# Nanobody side chains at the surface of UPF0235 protein DRH90_22000

A methionine lies among lysines and arginines on a helix of the bacterial UPF0235 protein DRH90_22000, offering a nonpolar foothold on a charged surface. This protein is the target, and the binder is a nanobody (VHH). All structures and outcomes described here come from computational prediction and assessment of the interface, not from measurement.

Target sequence: MLKIDADKIGLKFNIYVQPRSSRNQVVGLHGDALKVKIKAPPVEGAANKMCIAVLAKALNVPKSAVEIVSGHSARTKRLLIQTARVDDTDKEIKRIKMAIRSLGSAQK

Starting nanobody: QVQLQESGGGLVQAGGSLRLSCAASGSSSIISLGGWYRQAPGKQREFVAISYEDETVYAGSVKGRFTISRDNAKNTVYLQMNSLEPEDTAVYYCNVIISHQSYWGQGTQVTVSA

In silico complex, binder last:
């Protein structure tokens, strides 16, 4: 089951990266992490940049809001989605959490 | 191969209403999350409304005026927009999650005249 940790700076969760794929996309779960396919080879800078881009697009946040907080050279990475909305921070956190949950859930 | 068809936009006077539709085709799976975003000229795209399972969230600027809904039989997401204001003028984008993937519509223009 996907774990999402929320605190005052944002939302944290794990991803599992499969490099050298035909498309950049979220494809479900790998254990308790979102599984993300990327086109880039398993070279840290390229892979990390592409993961950030994929997640930013999927969650509709700026790339600058997406940070890899651990696992920079590993397939399992821990991400932080920073929330910066002043008046709507509660709603932005809820929105992003719902999107992450939906990306990681089984279809009904 | 998923395709999104947005409709329902247009020009309306302040105080009026519009209903946006976003129909998904090309997948046997239903929409798990439906959402609407908007982008006014020269501004960043902003969240409007999203629906997942039994939960909904609205941006503060539209709460009480806009209602998101879904029809799973038609695989369609709706946005009912009431009491429209000139500040609601933007291109509105549907965003849906189907089978762990996020898809965006092409955008539909909504223009609210004073």
């Amino acid at each position: 089951m996907l774990k999402i940790d929320a605190d005052k700076i944002g939302l944290k969760f794990n991803i599992y990266v499969q490099p050298r794929s035909s498309r950049n996309q979220v494809v479900g779960l790998h254990g308790d992490a979102l599984k993300v396919k990327i086109k880039a080879p398993p070279v840290e800078g390229a892979a990390n940049k592409m993961c950030i881009a994929v997640l930013a697009k999927a969650l509709n946040v700026p790339k600058s809001a997406v940070e890899i907080v651990s696992g920079h050279s590993a397939r399992t990475k821990r991400l932080l989605i920073q929330t910066a909305r002043v008046d709507d921070t509660d709603k932005e956190i809820k929105r992003i959490k719902m999107a992450i949950r939906s990306l990681g859930s089984a279809q009904k | 191969q998923v395709q999104l068809q947005e409709s329902g936009g247009g020009l309306v006077q302040a105080g009026g209403s519009l209903r946006l539709s976003c129909a998904a085709s090309g997948s046997s799976s239903i929409i798990s999350l439906g959402g609407w975003y908007r982008q006014a000229p020269g501004k960043q795209r902003e969240f409007v409304a999203i629906s997942y399972e039994d939960e909904t969230v609205y941006a503060g600027s539209v709460k009480g005026r806009f209602t998101i809904s879904r029809d799973n039989a038609k695989n369609t997401v709706y946005l009912q927009m009431n009491s429209l204001e000139p500040e609601d003028t933007a291109v509105y984008y549907c965003n849906v999650i189907i089978s762990h993937q996020s898809y965006w519509g092409q955008g539909t223009q909504v223009t609210v005249s004073a």

Numbering is sequential along each chain and follows no antibody scheme. Initially the binder's Leu33, Ile50, Tyr52 and Val57 gather around that methionine, target Met98, while its Glu53 and Glu55 form salt bridges with target Arg101. Every replacement is made in the binder and compared with the best design so far.

## CDR1 and CDR3 beside the target's tail

S29F, in CDR1, is favored by the calculation. Binder Ser29 only grazes Gln107 in the target's C-terminal tail, whereas phenylalanine rests against it. A flat ring probably suits this glutamine, whose amide also presents a flat face. The replacement is carried forward.

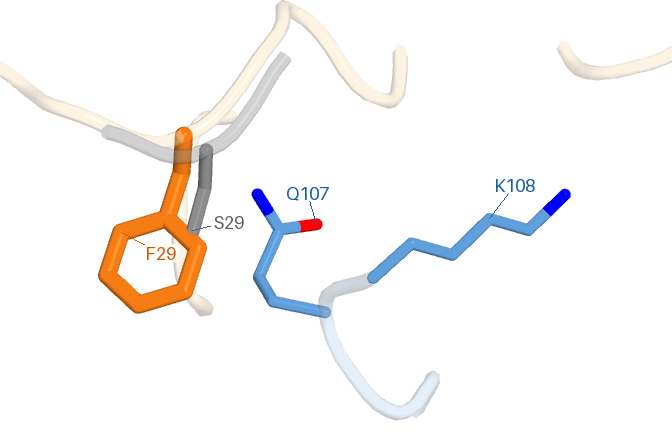
S29F near target Gln107 and Lys108, with the old side chain in gray, the new one in orange and target residues in blue. The close-ups each come from a single predicted structure, whose polar contacts are dashed; only those that persist from model to model count as bonds in the text.

H100A, in CDR3, is expected to reduce affinity greatly. Binder His100 lies against target Val27 and Gly28 and hydrogen-bonds to the backbone of Leu103 and Ser105. Alanine keeps only faint contacts, and binder Glu55 also leaves target Met98. The histidine seems to supply both shape and polar anchoring, and it stays.

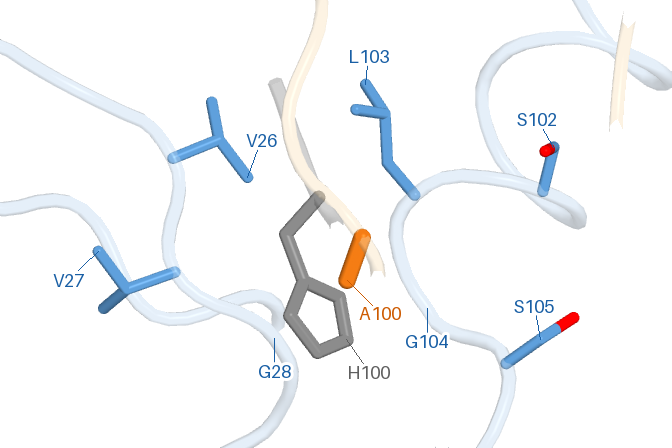
H100A with target Val26, Val27, Gly28, Leu103 and Ser105.

## The helix face around Met98

Y52F, in CDR2, is computed to be neutral. Phenylalanine covers target Met98, Arg101 and Ser102 as tyrosine does, but lacks the hydrogen bond to the Arg101 backbone. The ring therefore appears to matter more than the hydroxyl. Tyr52 is kept.

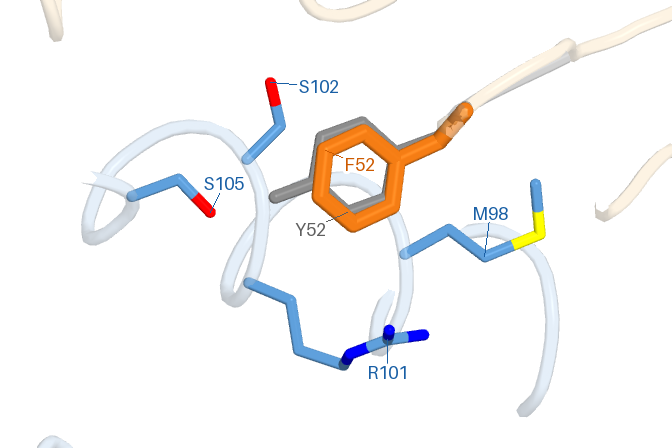
Y52F with target Met98, Arg101, Ser102 and Ser105.

The calculation is likewise indifferent to I97Q in CDR3. Isoleucine sits against target Ala99, Ser102 and Leu103. Glutamine still touches Leu103 and hydrogen-bonds to Ser102 and to the backbone of Ala99 and Leu103. Elsewhere, binder Gln101 gains a bond to the target Val26 backbone, while binder Phe47 and Val57 lose contact with target Lys91 and Met98, respectively. Polar gains may offset lost packing, and Ile97 remains.

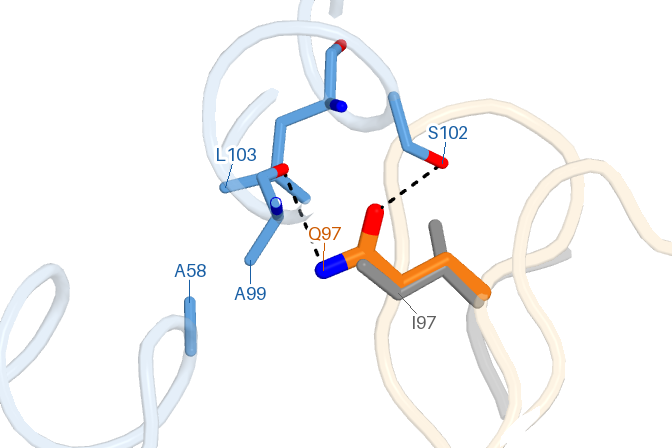
I97Q with target Ala58, Ala99, Ser102 and Leu103.

L33W, in CDR1, is strongly disfavored by the calculation. Leucine nestles against target Met98, Ala99 and Ser102, but with tryptophan the complex cannot be modelled reliably. The indole may be too large for this part of the helix, and the variant is dropped.

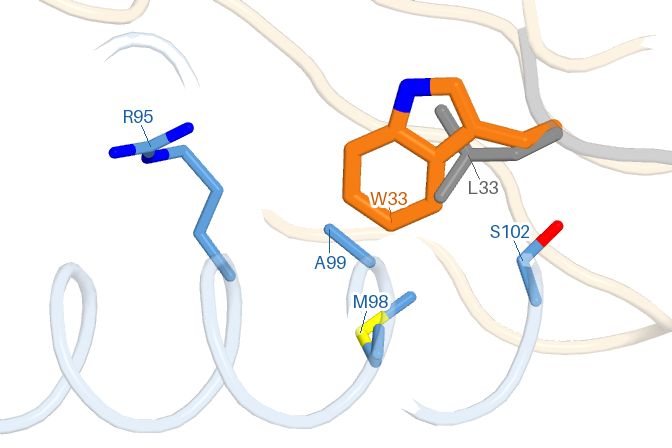
L33W with target Arg95, Met98, Ala99 and Ser102.

## Along the CDR3 loop

Q101F is computed to be unfavorable. Binder Gln101 both touches and hydrogen-bonds to Gln25 on a target strand, while phenylalanine preserves only the touch. This edge of the site apparently prefers a polar partner, so glutamine is retained.

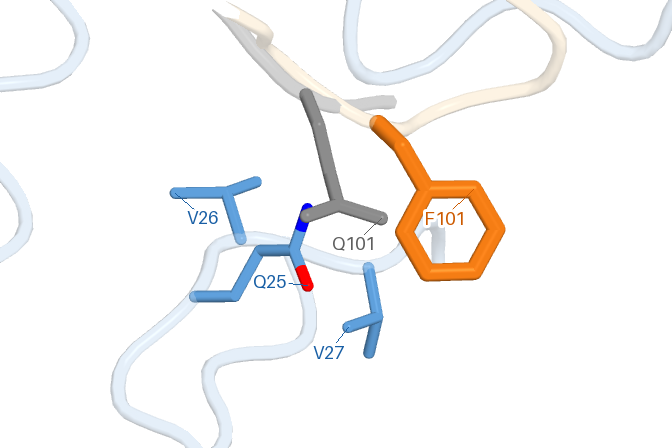
Q101F with target Gln25, Val26 and Val27.

I97L is expected to reduce affinity. Leucine keeps the contacts with target Ser102 and Leu103 but not Ala99. Binder Tyr37 and Asn95 gain hydrogen bonds to target Asn60, yet binder Ser32 loses its bond to target Ser102, and binder Leu33 and Glu55 part from Met98. Moving the side-chain branch seems to disturb the fit along the helix, and Ile97 stays.

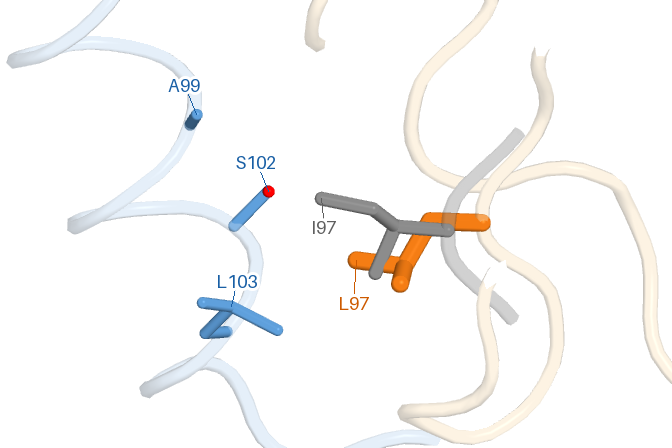
I97L with target Ala99, Ser102 and Leu103.

S102D is computed to be highly unfavorable. The binder's Ser102 makes only marginal contact with target Ala58, and the aspartate variant yields no dependable binding arrangement. One possible reason is that a carboxylate, which cannot donate hydrogen bonds, sits poorly near backbone oxygens at the end of this second target helix. The variant is set aside.

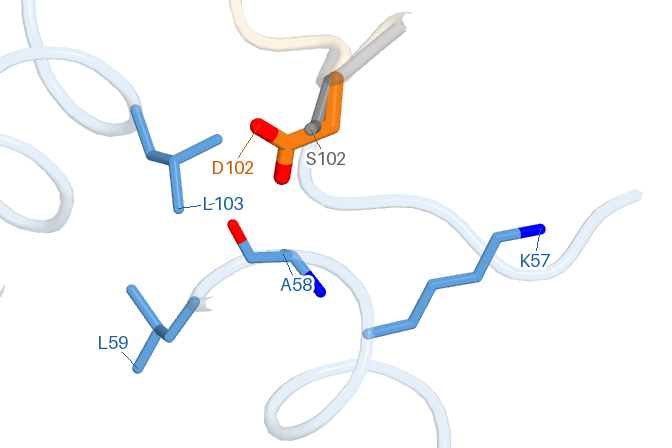
S102D laid onto the earlier design's pose, with target Lys57, Ala58, Leu59 and Leu103.

The calculation disfavors S99I. Binder Ser99 lies against target Gln107, which isoleucine, despite its size, scarcely reaches. A branched, nonpolar side chain may fit less well beside this polar tail, and serine is kept.

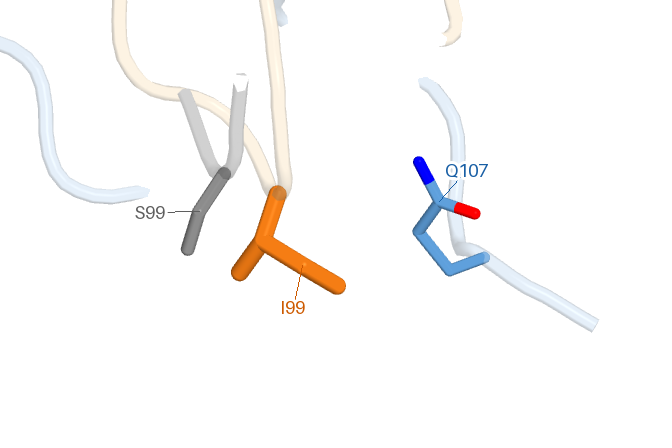
S99I with target Gln107.

## Across the helices

Y58M, in CDR2, is expected to leave affinity about the same. Tyrosine just brushes target Lys91, and the methionine variant hydrogen-bonds to that lysine through its backbone. Binder Phe47 loses its Lys91 contact, while binder Gln101 gains a bond to the target Val26 backbone. The side chain at position 58 seems to contribute little, and tyrosine remains.

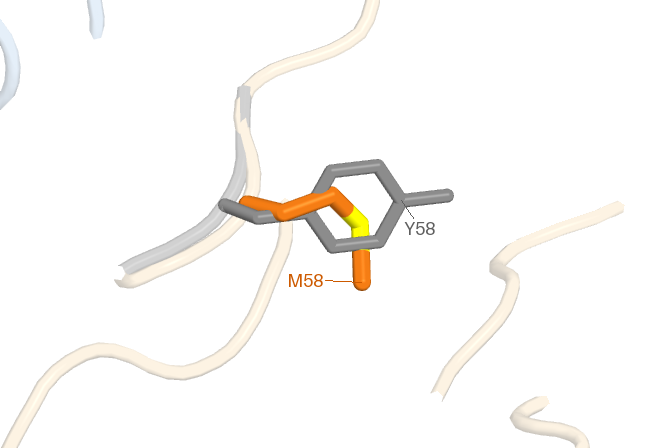
L-methionine in place of tyrosine in Y58M, with no target residue close enough to be drawn.

L33F is expected to reduce affinity sharply. Phenylalanine meets the same target residues as leucine, Met98, Ala99 and Ser102, and binder Ser102 even settles against target Ala58. These contacts do not explain the loss, although the results for both aromatic replacements suggest limited room. Leu33 is retained.

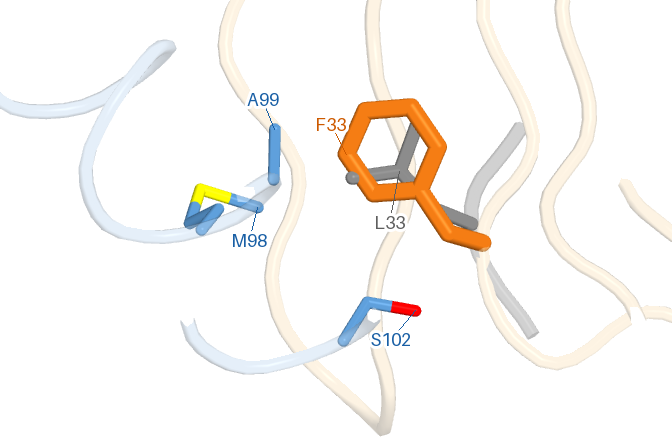
L33F with target Met98, Ala99 and Ser102.

S102N is strongly favored by the calculation. Where serine hardly reaches target Ala58, asparagine lies against it and hydrogen-bonds to its backbone and to target Asn60. Binder Tyr37 and Asn95 also gain bonds to Asn60, and binder Gln101 to the target Val26 backbone. Asparagine resembles aspartate in size, so its neutral amide, which can donate hydrogen bonds, probably makes the difference. S102N joins S29F in the best design so far.

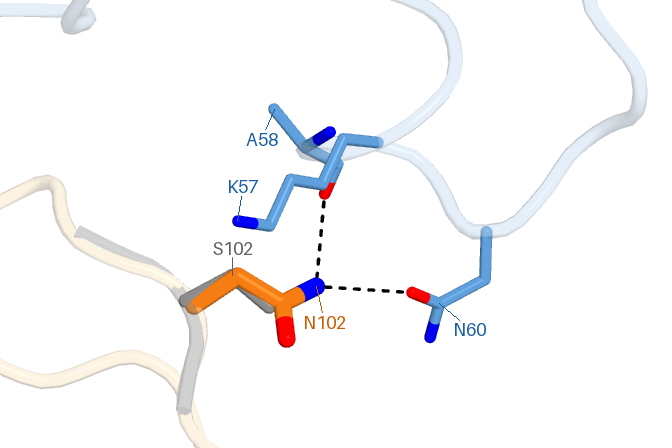
S102N with target Lys57, Ala58 and Asn60.

I97W is computed to be very unfavorable. The isoleucine fits against target Ala99, Ser102 and Leu103, whereas tryptophan leaves the placement of the nanobody uncertain. A space that accepts isoleucine or glutamine probably cannot hold an indole, and the variant is discarded.

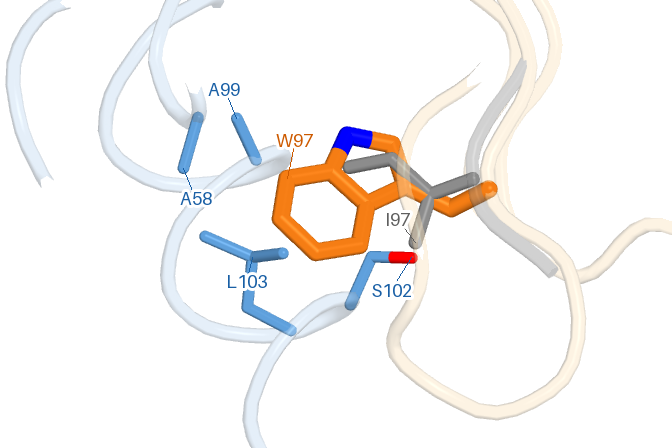
I97W laid onto the earlier design's pose, with target Ala58, Ala99, Ser102 and Leu103.

## Binder position 29 and the target's tail

F29H is neither favored nor disfavored by the calculation. In the best design so far, Phe29 rests against target Gln107 and Lys108, and histidine only skims them. The lighter contact carries no evident cost, which the contacts alone do not explain. Phenylalanine stays.

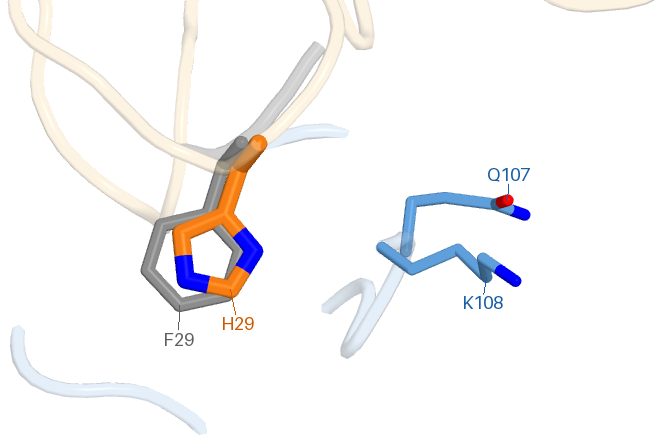
F29H with target Gln107 and Lys108.

F29W is also computed to be neutral. Tryptophan extends the contact from target Gln107 and Lys108 to Ala106. Binder Ile30 gains contact and a backbone-to-backbone hydrogen bond with Gln107, and binder His100 meets target Ser105. The tail evidently has room for a larger ring, but the extra contact brings no predicted benefit, and the replacement is not adopted.

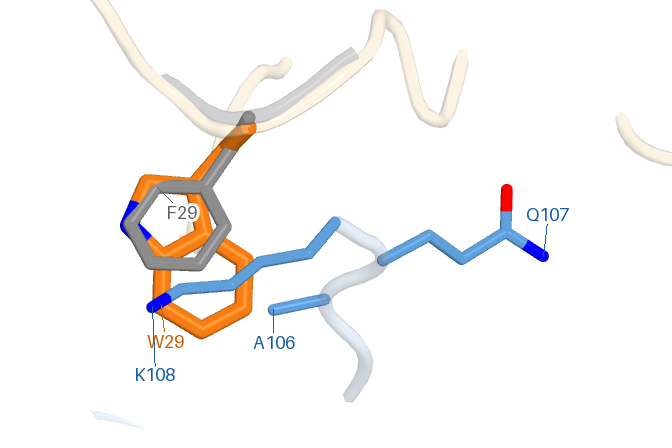
F29W with target Ala106, Gln107 and Lys108.

F29L is expected to reduce affinity. Leucine has no persistent contact with the target. Binder Ile97 also loses target Ala99, and binder Asn102 its bond to target Asn60, although the backbone of binder Gly60 gains a bond to target Asp88. The series suggests that an aromatic ring matters more here than hydrophobicity alone. Phe29 is kept.

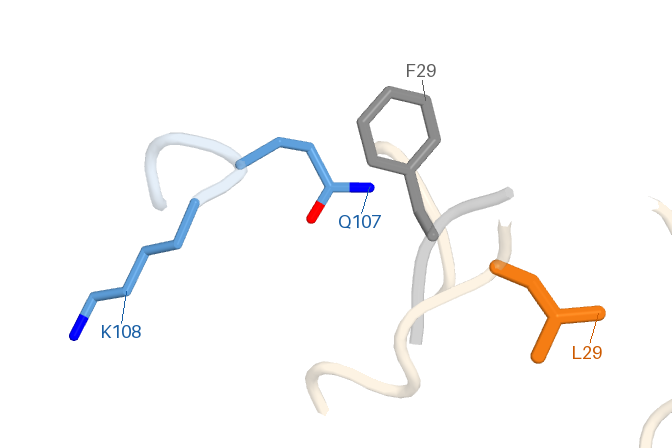
F29L with target Gln107 and Lys108.

## The three loops along the helix and tail

I50T, in CDR2, is expected to make little difference to affinity. Isoleucine touches target Arg95 and Met98, while the smaller threonine keeps only Met98, and binder Phe47 loses target Lys91. These contacts with long, flexible basic residues may be worth little. Ile50 remains.

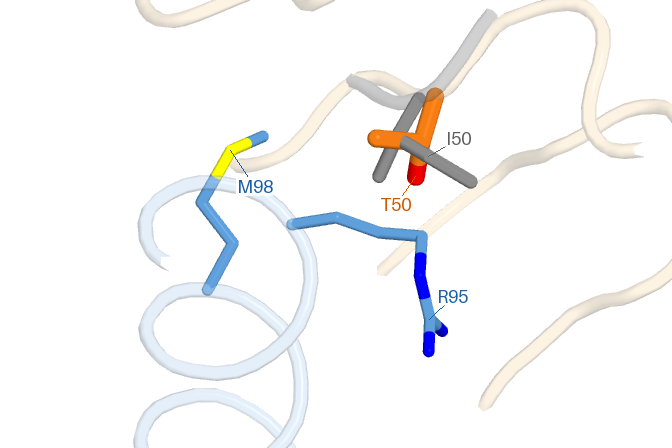
I50T with target Arg95 and Met98.

S28G, in CDR1, is computed to be neutral. Serine and glycine both make only glancing contact with target Lys108, consistent with a peripheral position. The salt bridge between binder Glu53 and target Arg101 disappears without an apparent net penalty. Serine is retained.

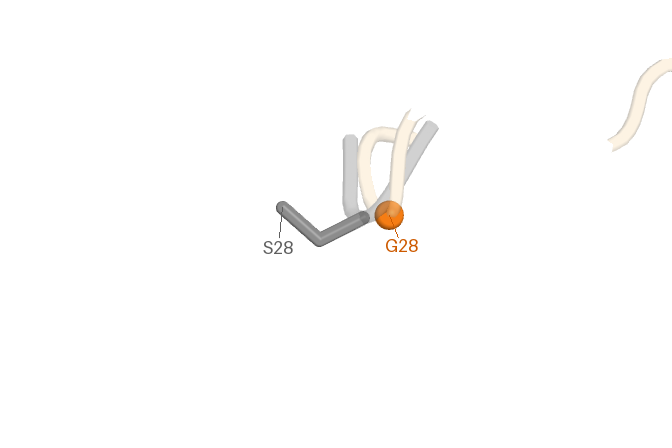
S28G, with no target residue close enough to be drawn.

The calculation strongly disfavors H100Y in CDR3. Histidine here contacts target Val26, Val27, Gly28 and Gln107 and hydrogen-bonds to the Leu103 backbone. Tyrosine keeps Val27 and Gly28 but shifts toward Ser105 and Ala106, bonding to the Ser105 backbone instead. Binder Tyr52 gains a bond to target Ser105, while binder Asn102 loses its bond to target Asn60. Alanine and tyrosine both forfeit the Leu103 bond, which suggests that it is important. His100 stays.

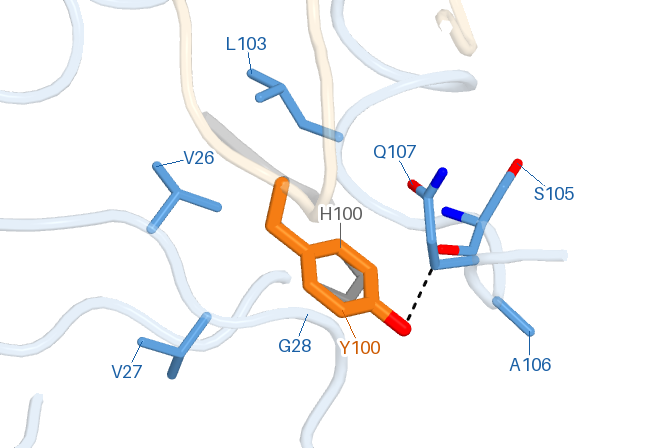
H100Y with target Val26, Val27, Gly28, Leu103, Ser105, Ala106 and Gln107.

## The interface as a whole

The best design overall is S29F+S102N. It is strongly favored by the calculation over the starting nanobody, and its interface is predicted with confidence.

Final nanobody: QVQLQESGGGLVQAGGSLRLSCAASGSSFIISLGGWYRQAPGKQREFVAISYEDETVYAGSVKGRFTISRDNAKNTVYLQMNSLEPEDTAVYYCNVIISHQNYWGQGTQVTVSA

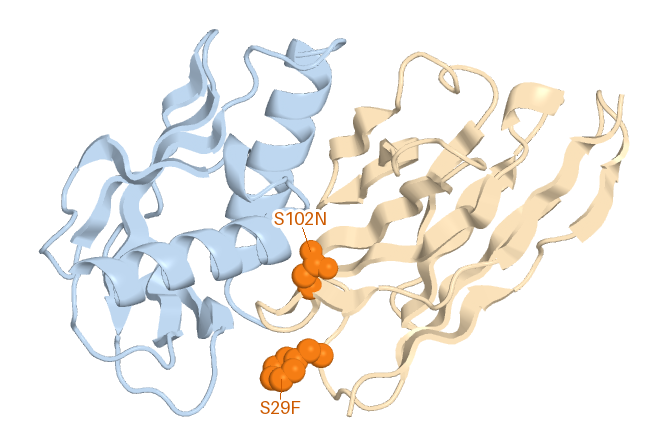
The final complex, with the target in pale blue, the binder in pale orange and the side chains that differ from the start as orange spheres.

On the target helix bearing Met98, Ala99, Ser102 and Leu103, the predictions favor closely fitting side chains of moderate size: leucine at binder position 33 and isoleucine or glutamine at 97. Aromatic bulk at either position is best avoided, as is leucine at 97. Positions 50 and 52 are more tolerant, accepting threonine and phenylalanine, and the replacements at 28 and 58 matter little.

Around that core, the predictions favor specific polar partners. Binder His100 reaches the target Leu103 backbone, and neither alanine nor tyrosine substitutes for it. Position 101 does better with glutamine than phenylalanine beside the target strand. Position 102 calls for the neutral amide of asparagine, and not a carboxylate, to engage target Ala58 and Asn60. At the target's tail, the predictions favor an aromatic ring over serine or leucine at binder position 29, and serine over isoleucine at 99.